# A minibinder at a helical surface of a RecX family regulator

## The starting design

The starting design is a helical minibinder of 63 residues that lays its second helix against a RecX family transcriptional regulator from the Terrabacteria group. All structures and outcomes described here are computed predictions, and none is a laboratory measurement.

Target sequence: MTRGPEFEKARAEAAAFIGITASKSSGRVRQNLLKKGFDKAMADQAVLYFIERGYIDDERAAEAIARRYQGRKLRSQRMMAQVFIQNGIDRDLACRAAGRLPDDRETALELCRAQSSSDEETLLKLLLRRGYPHGLAREAVKNHMKKENE

Starting binder sequence: MESDEDVFRQLMAKIREAKSLDEVEFLRDYVNFYSMMGGKGKLSENDLKVLYRELDEAEKRLS

Here is the predicted structure of the unmutated complex.
């Protein structure tokens, strides 16, 4: 853990990527260091260094990622778990974090409301593309269309 | 993404508000990045001198 100058360079690079907001995932920080030419061992050491000091927190990173998927960008909990994994969060944490997001029934309705005047078939196709279970998606669209006709 | 003025002012404020040695070390790593990159138009040599002086003062304050 003490390669001196190279470790200092890895820490500097990571700190700048992490930034003041400190909302980057461990996987993204590691990937950035690998792209910049640090070997895996050095990247892992720098990531661990910032985890131990609270500047990398994958729970906090998952929350930051989730904030980017609101309104028209909403997705099911299952698909959000995949988004977390793609953003460098390990599978177990990604699944737990997704399970803590608002219920699929709730967000499916919210996604429908975020669409400008769309017919039932279009909304259903959208919800299915966003990872909502088929039965839940049908229910959500039916409920939404009922409200729109009131 | 931030302008040179925004970066310098932001770092100065964070250093002066730092409440732990861990925070000072993070900010030192952040400033080291700009030093290694030769400034790249973000921070002048004089800006870096000022920031390192402030980091040293913060470290002493929190020791």
């Amino acid at each position: 853990m003490t390669r001196g100058p190279e470790f200092e360079k890895a820490r500097a690079e990571a700190a700048a990527f992490i930034g003041i907001t400190a909302s980057k995932s461990s996987g993204r920080v590691r990937q950035n260091l690998l792209k910049k030419g640090f070997d895996k061992a050095m990247a892992d050491q720098a990531v661990l260094y910032f985890i131990e000091r609270g500047y990398i927190d994958d729970e906090r990173a998952a929350e930051a990622i989730a904030r980017r998927y609101q309104g028209r960008k909403l997705r099911s909990q299952r698909m959000m778990a995949q988004v977390f994994i793609q953003n460098g969060i390990d599978r177990d944490l990604a699944c737990r974090a997704a399970g803590r997001l608002p219920d699929d029934r709730e967000t499916a309705l919210e996604l429908c409301r975020a669409q400008s005047s769309s017919d039932e078939e279009t909304l259903l196709k959208l919800l299915l593309r966003r990872g909502y279970p088929h039965g839940l998606a049908r229910e959500a669209v039916k409920n939404h269309m009922k409200k729109e006709n009131e | 993404m931030e302008s040179d003025e925004d970066v310098f002012r932001q770092l100065m404020a964070k250093i002066r508000e730092a409440k732990s040695l861990d925070e000072v070390e993070f900010l030192r790593d952040y400033v080291n990045f700009y030093s290694m990159m030769g400034g790249k138009g973000k921070l002048s040599e004089n800006d870096l001198k000022v920031l390192y002086r402030e980091l040293d003062e913060a470290e002493k304050r929190l020791s």

Along the binder's second helix, Phe26 sits among target Ala15, Ile18, Phe50 and Tyr55, while Tyr30 covers target Ala15, Ala16, Gly19 and Ile20. Further on, Phe33 lies over target Ala12, Glu13 and Ala16, and Met36 meets target Lys9 and Ala12. Salt bridges join binder Glu25 and Asp29 to target Arg11, and binder Asp22 to target Arg53. From the binder's first helix, Lys14 reaches target Ile20.

## The second helix and its aromatic face

Trial 1, Leu27Thr/Asn32Ser, is predicted to diminish binding sharply. Both original residues only graze the target, at Ile20 and Ala12 respectively, yet the variant cannot be placed reliably. Threonine and serine are modest helix formers and may destabilize the binding helix.

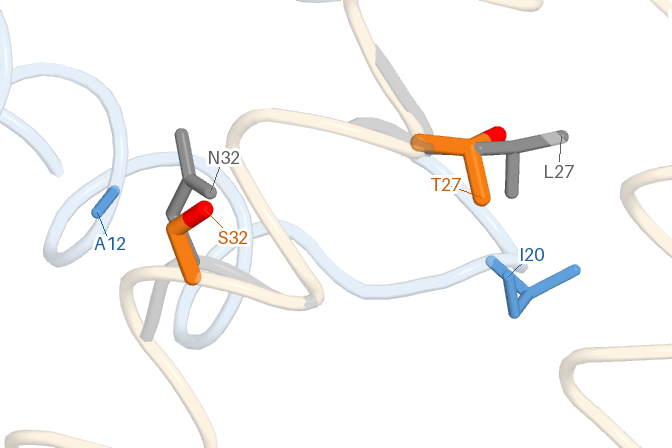
Leu27Thr/Asn32Ser laid onto the earlier pose, with old side chains in gray, new ones in orange, and target Ala12 and Ile20 in blue. In every panel, a dashed line is a polar contact in that particular model; the description keeps to bonds found in a majority of the models.

With Phe26Leu/Phe33Met in trial 2, the modelled interface deteriorates greatly. Leu26 loses target Ala15 and Ile18 and picks up Tyr49, while Met33 retains only target Ala16. The binder shifts, and its Asp29 and Met36 lose their packing, suggesting that one or both rings hold the helix in register.

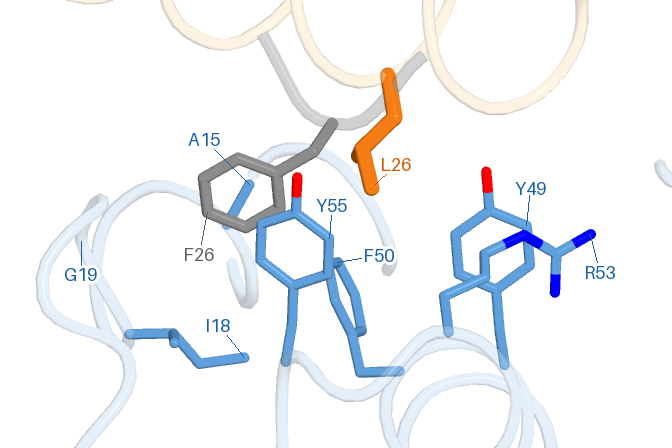
Phe26Leu among target Ala15, Ile18, Tyr49, Phe50 and Tyr55.

In trial 3, Glu25Asp/Phe33Tyr is predicted to boost binding. The shorter Asp25 gives up the salt bridge to target Arg11 and just brushes target Tyr49, whereas Tyr33 keeps the ring's contacts with target Ala12, Glu13 and Ala16. Binder Met37 takes over target Lys9 as Met36 withdraws. Neither substitution can be credited alone, and both enter the parent sequence, the best design so far.

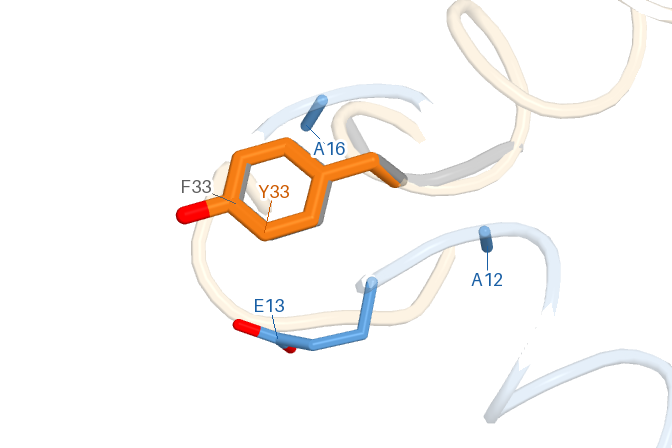
Phe33Tyr beside target Ala12, Glu13 and Ala16.

Asp4Ser/Met37Gln, in trial 4, leaves the modelled interface essentially unchanged and is not retained. Binder position 4 has no lasting target contact. Gln37 releases target Lys9, but binder Met36 returns to target Lys9 and Ala12, which may compensate.

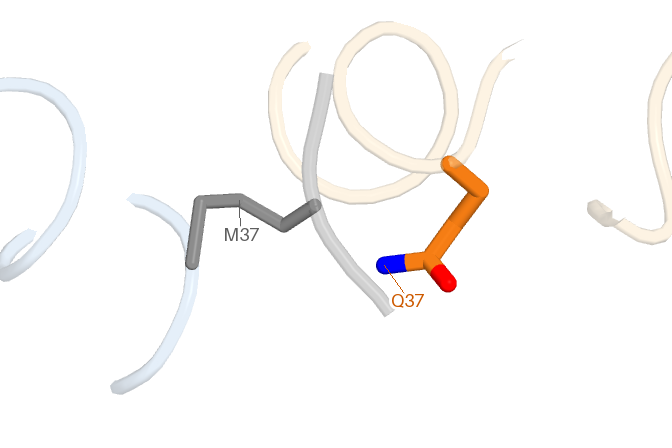
Met37Gln, with the old binder laid onto the new pose and no target residue near enough to draw.

## The central contacts and their surroundings

Trial 5 introduces Lys14Leu/Asp29Glu, which is computed to be strongly unfavorable. Leu14 still meets target Ile20, and Glu29 keeps the bridge to target Arg11 while adding Phe50, but binder Tyr30 loses target Gly19. These small changes scarcely explain so large an effect, although the longer acid may fit the bridge less well.

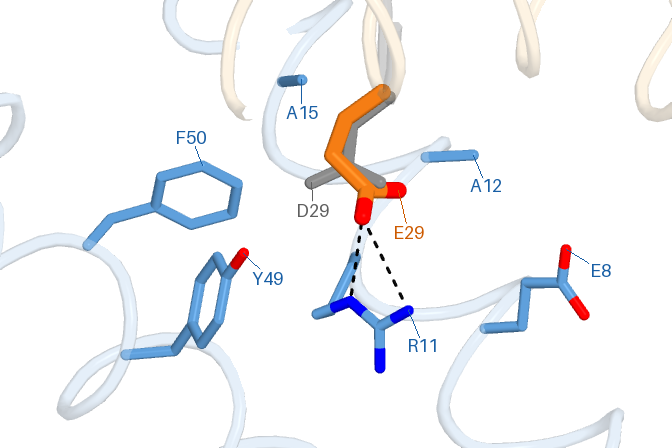
Asp29Glu near target Arg11 and Phe50.

Predicted binding falls steeply with Ser3Thr/Asp29Tyr in trial 6. Binder Ser3 has no regular partner, whereas Asp29 both rests against target Arg11 and pairs with its charge. No dependable binding mode remains, plausibly because a bulky, neutral tyrosine cannot replace that carboxylate.

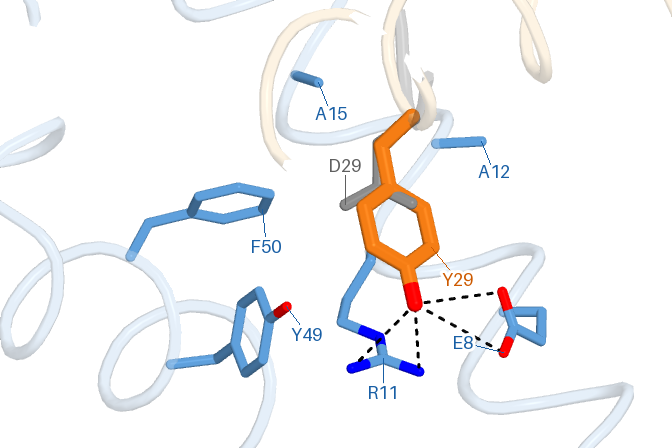
Asp29Tyr with target Glu8, Arg11 and Tyr49.

In trial 7, Phe26Leu/Met36Ser makes the modelled interface deteriorate severely. Ser36 loses only a glancing contact with target Glu8, but Leu26 trades target Ala15, Ile18 and Gly19 for Arg11 and Tyr49. The binder shifts again, drawing its Tyr33 off target Ala12 and Glu13. The resemblance to trial 2 suggests that leucine cannot span the surface covered by phenylalanine.

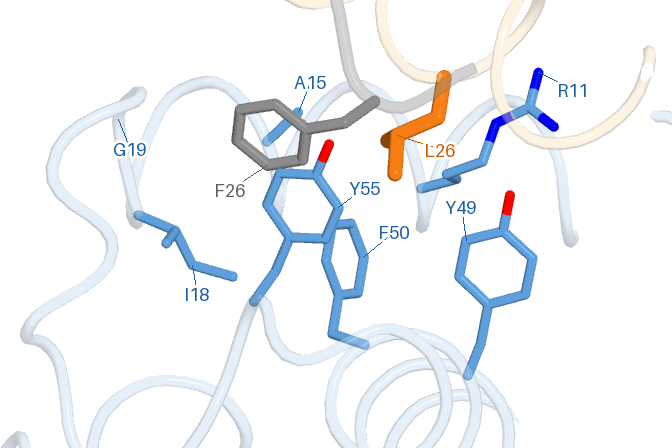
Phe26Leu with target Arg11, Ala15, Ile18, Gly19 and Tyr49.

The Leu11Met/Gly38Tyr pair of trial 8 is computed to be highly unfavorable. Binder position 11 still skims target Ile20, and position 38 remains without a stable partner, so the contacts offer no explanation. The binder's loop may need the backbone freedom of glycine.

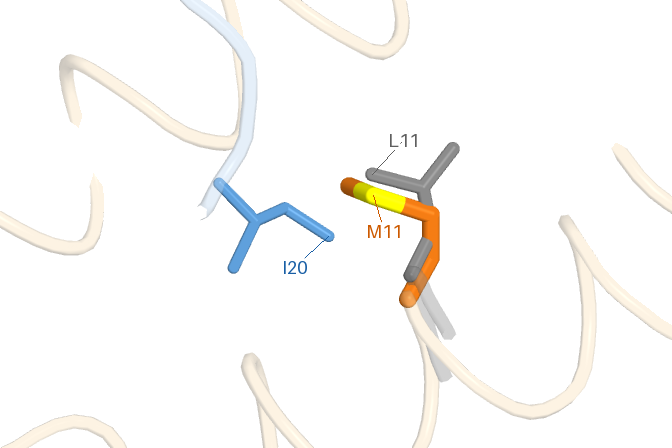
Leu11Met beside target Ile20.

Trial 9, Asp29Tyr/Met37Gln, is expected to diminish binding greatly. It replaces the partners of target Arg11 and Lys9, and the binder's placement becomes uncertain. Because Met37Gln is tolerated in trial 4, the missing aspartate is the likelier cause.

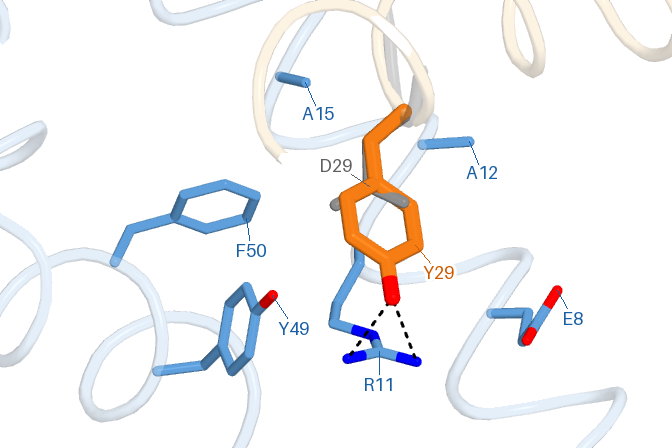
Asp29Tyr near target Arg11, Ala12 and Phe50.

For Glu23Leu/Asp29Lys in trial 10, the computed effect is very unfavorable. Binder Glu23 lies only at the fringe of target Tyr55, but lysine at position 29 would put a positive charge beside target Arg11. Repulsion may explain why no credible complex emerges.

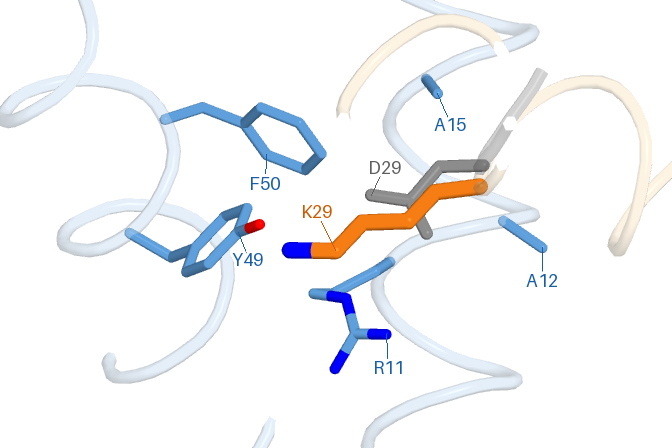
Asp29Lys laid onto the earlier pose, near target Arg11, Tyr49 and Phe50.

## Along the second helix from its amino end

Trial 11 combines Asp22Gly/Phe26Leu, and the modelled interface deteriorates drastically. In the parent sequence, Asp22 now only brushes target Arg53 and Tyr55, while Phe26 fills the hydrophobic patch. The variant has no reliable pose, consistent with loss of the ring, and glycine may also loosen the helix.

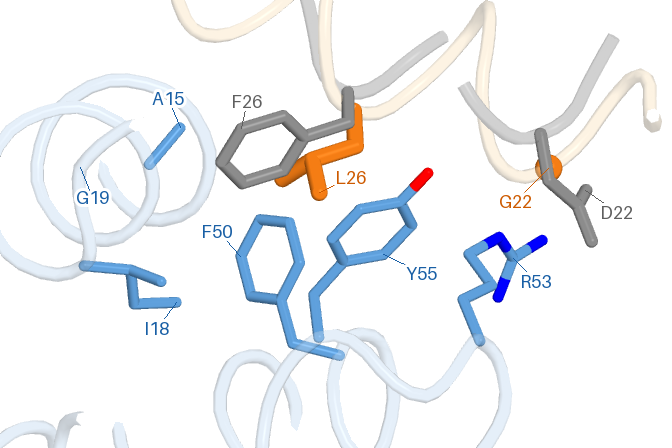
Asp22Gly/Phe26Leu with target Ile18, Phe50, Arg53 and Tyr55.

Predicted binding holds about level with Asp22Gln/Tyr33Trp in trial 12. Gln22 leans on target Arg53, and Trp33 preserves the tyrosine's packing while adding a hydrogen bond to target Glu13. Binder Tyr30, however, loses target Gly19. Position 33 appears to have room for a larger ring, but the parent sequence stays as it is.

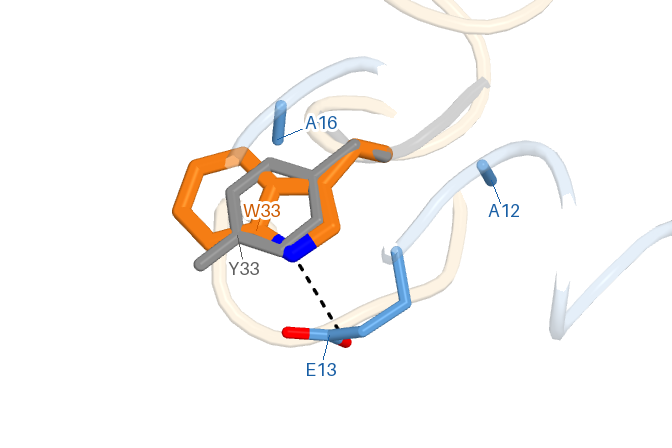
Tyr33Trp over target Ala12, Glu13 and Ala16.

In trial 13, Glu23Gln/Asp29Glu is predicted to diminish binding markedly. Glu23 makes little contact with target Tyr55, and Glu29 preserves the charge facing target Arg11, yet the binder cannot be positioned with confidence. Together with trial 5, this suggests that length matters at position 29 as well as charge.

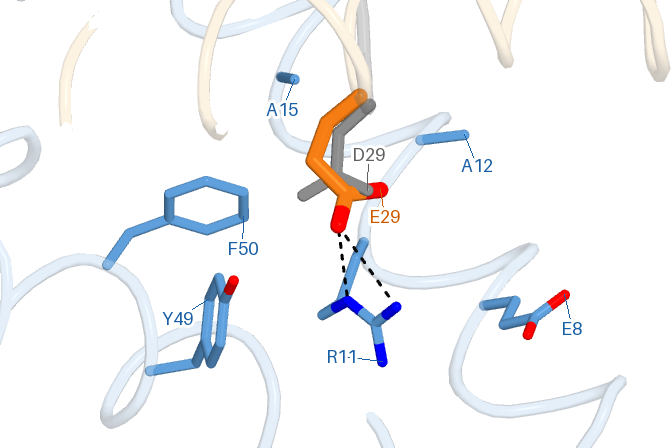
Asp29Glu beside target Glu8, Arg11 and Ala15.

Leu11Lys/Phe26Leu, in trial 14, is computed to be deeply unfavorable. It puts a charge where the binder grazes hydrophobic target Ile20 and again removes the ring from target Phe50 and Tyr55. Either could account for the uncertain pose, although every variant carrying Leu26 fares much worse than its parent.

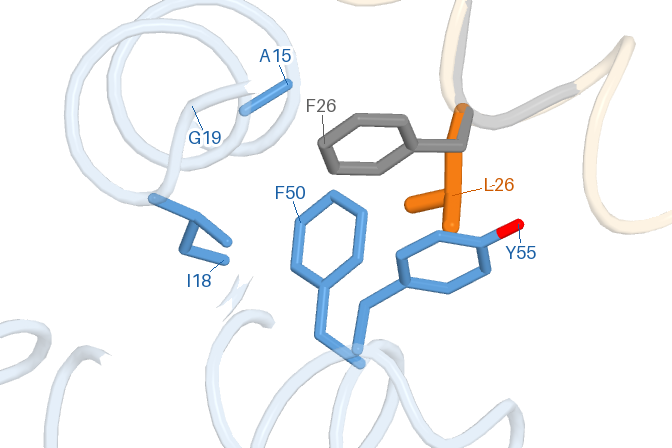
Phe26Leu laid onto the earlier pose, among target Ala15, Ile18, Phe50 and Tyr55.

With Leu11Val/Asn32Leu in trial 15, the modelled interface deteriorates, though less severely. Leu32 settles against target Glu8 and Ala12, which asparagine hardly reaches, but Val11 leaves target Ile20 and binder Met37 loses target Lys9. The added packing apparently fails to offset the costs elsewhere.

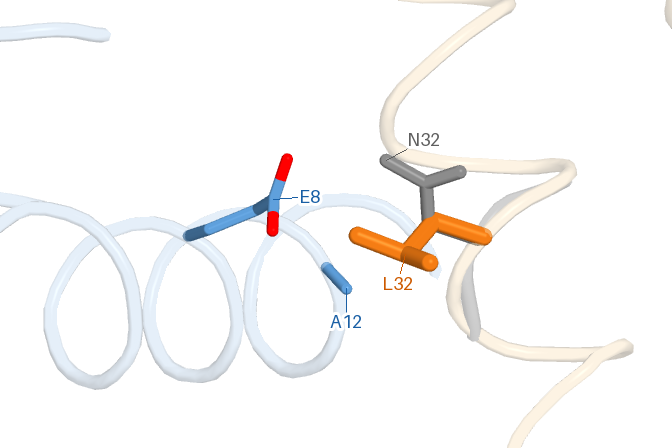
Asn32Leu next to target Glu8 and Ala12.

Trial 16, Asp22Trp/Asp29Leu, brings a large drop in predicted binding. Two acids near target Arg53 and Arg11 become hydrophobic, and no trustworthy pose results. Leucine cannot form the salt bridge to target Arg11, and the bulk of tryptophan may add to the cost.

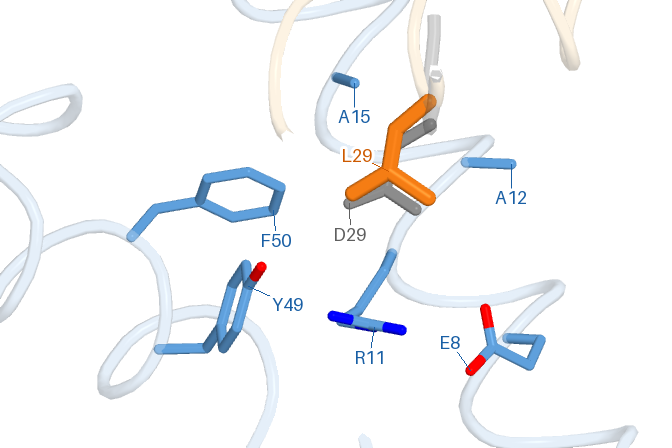
Asp29Leu with target Arg11, Ala15 and Phe50.

## The flanking helices

In trial 17, Gln10Met/Lys60Ala improves the modelled interface. On the binder's first helix, Met10 packs against target Ile20, which glutamine merely skims, while position 60 on the third helix has no persistent contact before or after. A flexible, nonpolar side chain suits isoleucine and is the likelier source of the gain, though it is not tested alone. Both substitutions are retained.

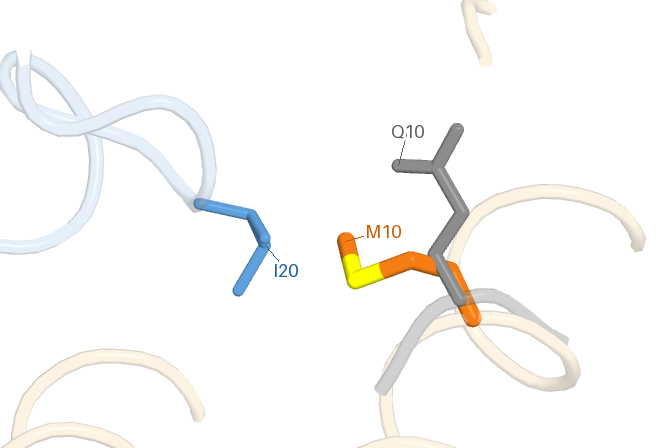
Gln10Met beside target Ile20.

## The whole interface

The best design overall carries Gln10Met/Glu25Asp/Phe33Tyr/Lys60Ala. Its interface is confidently modelled, and it is predicted to bind far better than the starting design.

Final binder sequence: MESDEDVFRMLMAKIREAKSLDEVDFLRDYVNYYSMMGGKGKLSENDLKVLYRELDEAEARLS

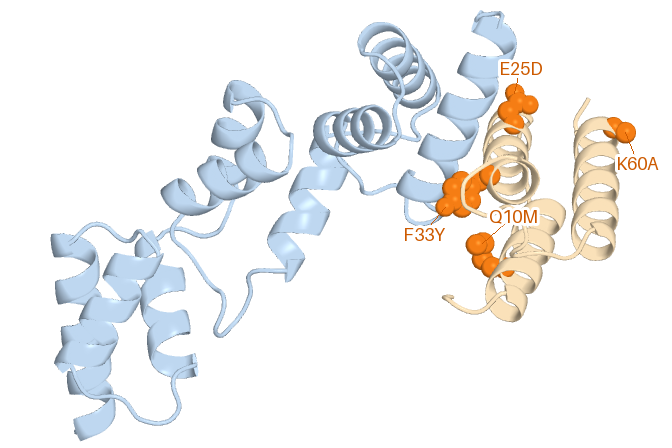
The final complex, with the target in pale blue, the binder in pale orange, and side chains that differ from the start as orange spheres.

The predictions favor a binder helix that lays aromatic rings over the target's small alanine and glycine residues. Binder Phe26 spans the patch from target Ala15 to Phe50 and Tyr55, Tyr30 covers target Ala16, Gly19 and Ile20, and tyrosine or tryptophan at position 33 covers target Ala12, Glu13 and Ala16. Beside these rings, the short acid Asp29 pairs with target Arg11. At the edges, binder Met10 and Lys14 meet target Ile20, and Met37 meets target Lys9 and Phe38.

The predictions argue most consistently against leucine at binder position 26 and against a longer, neutral or positive residue at position 29. More tentatively, they discourage poor helix formers in the second helix. Because substitutions always come in pairs, these preferences remain inferences, firmest where the same result recurs with different partners.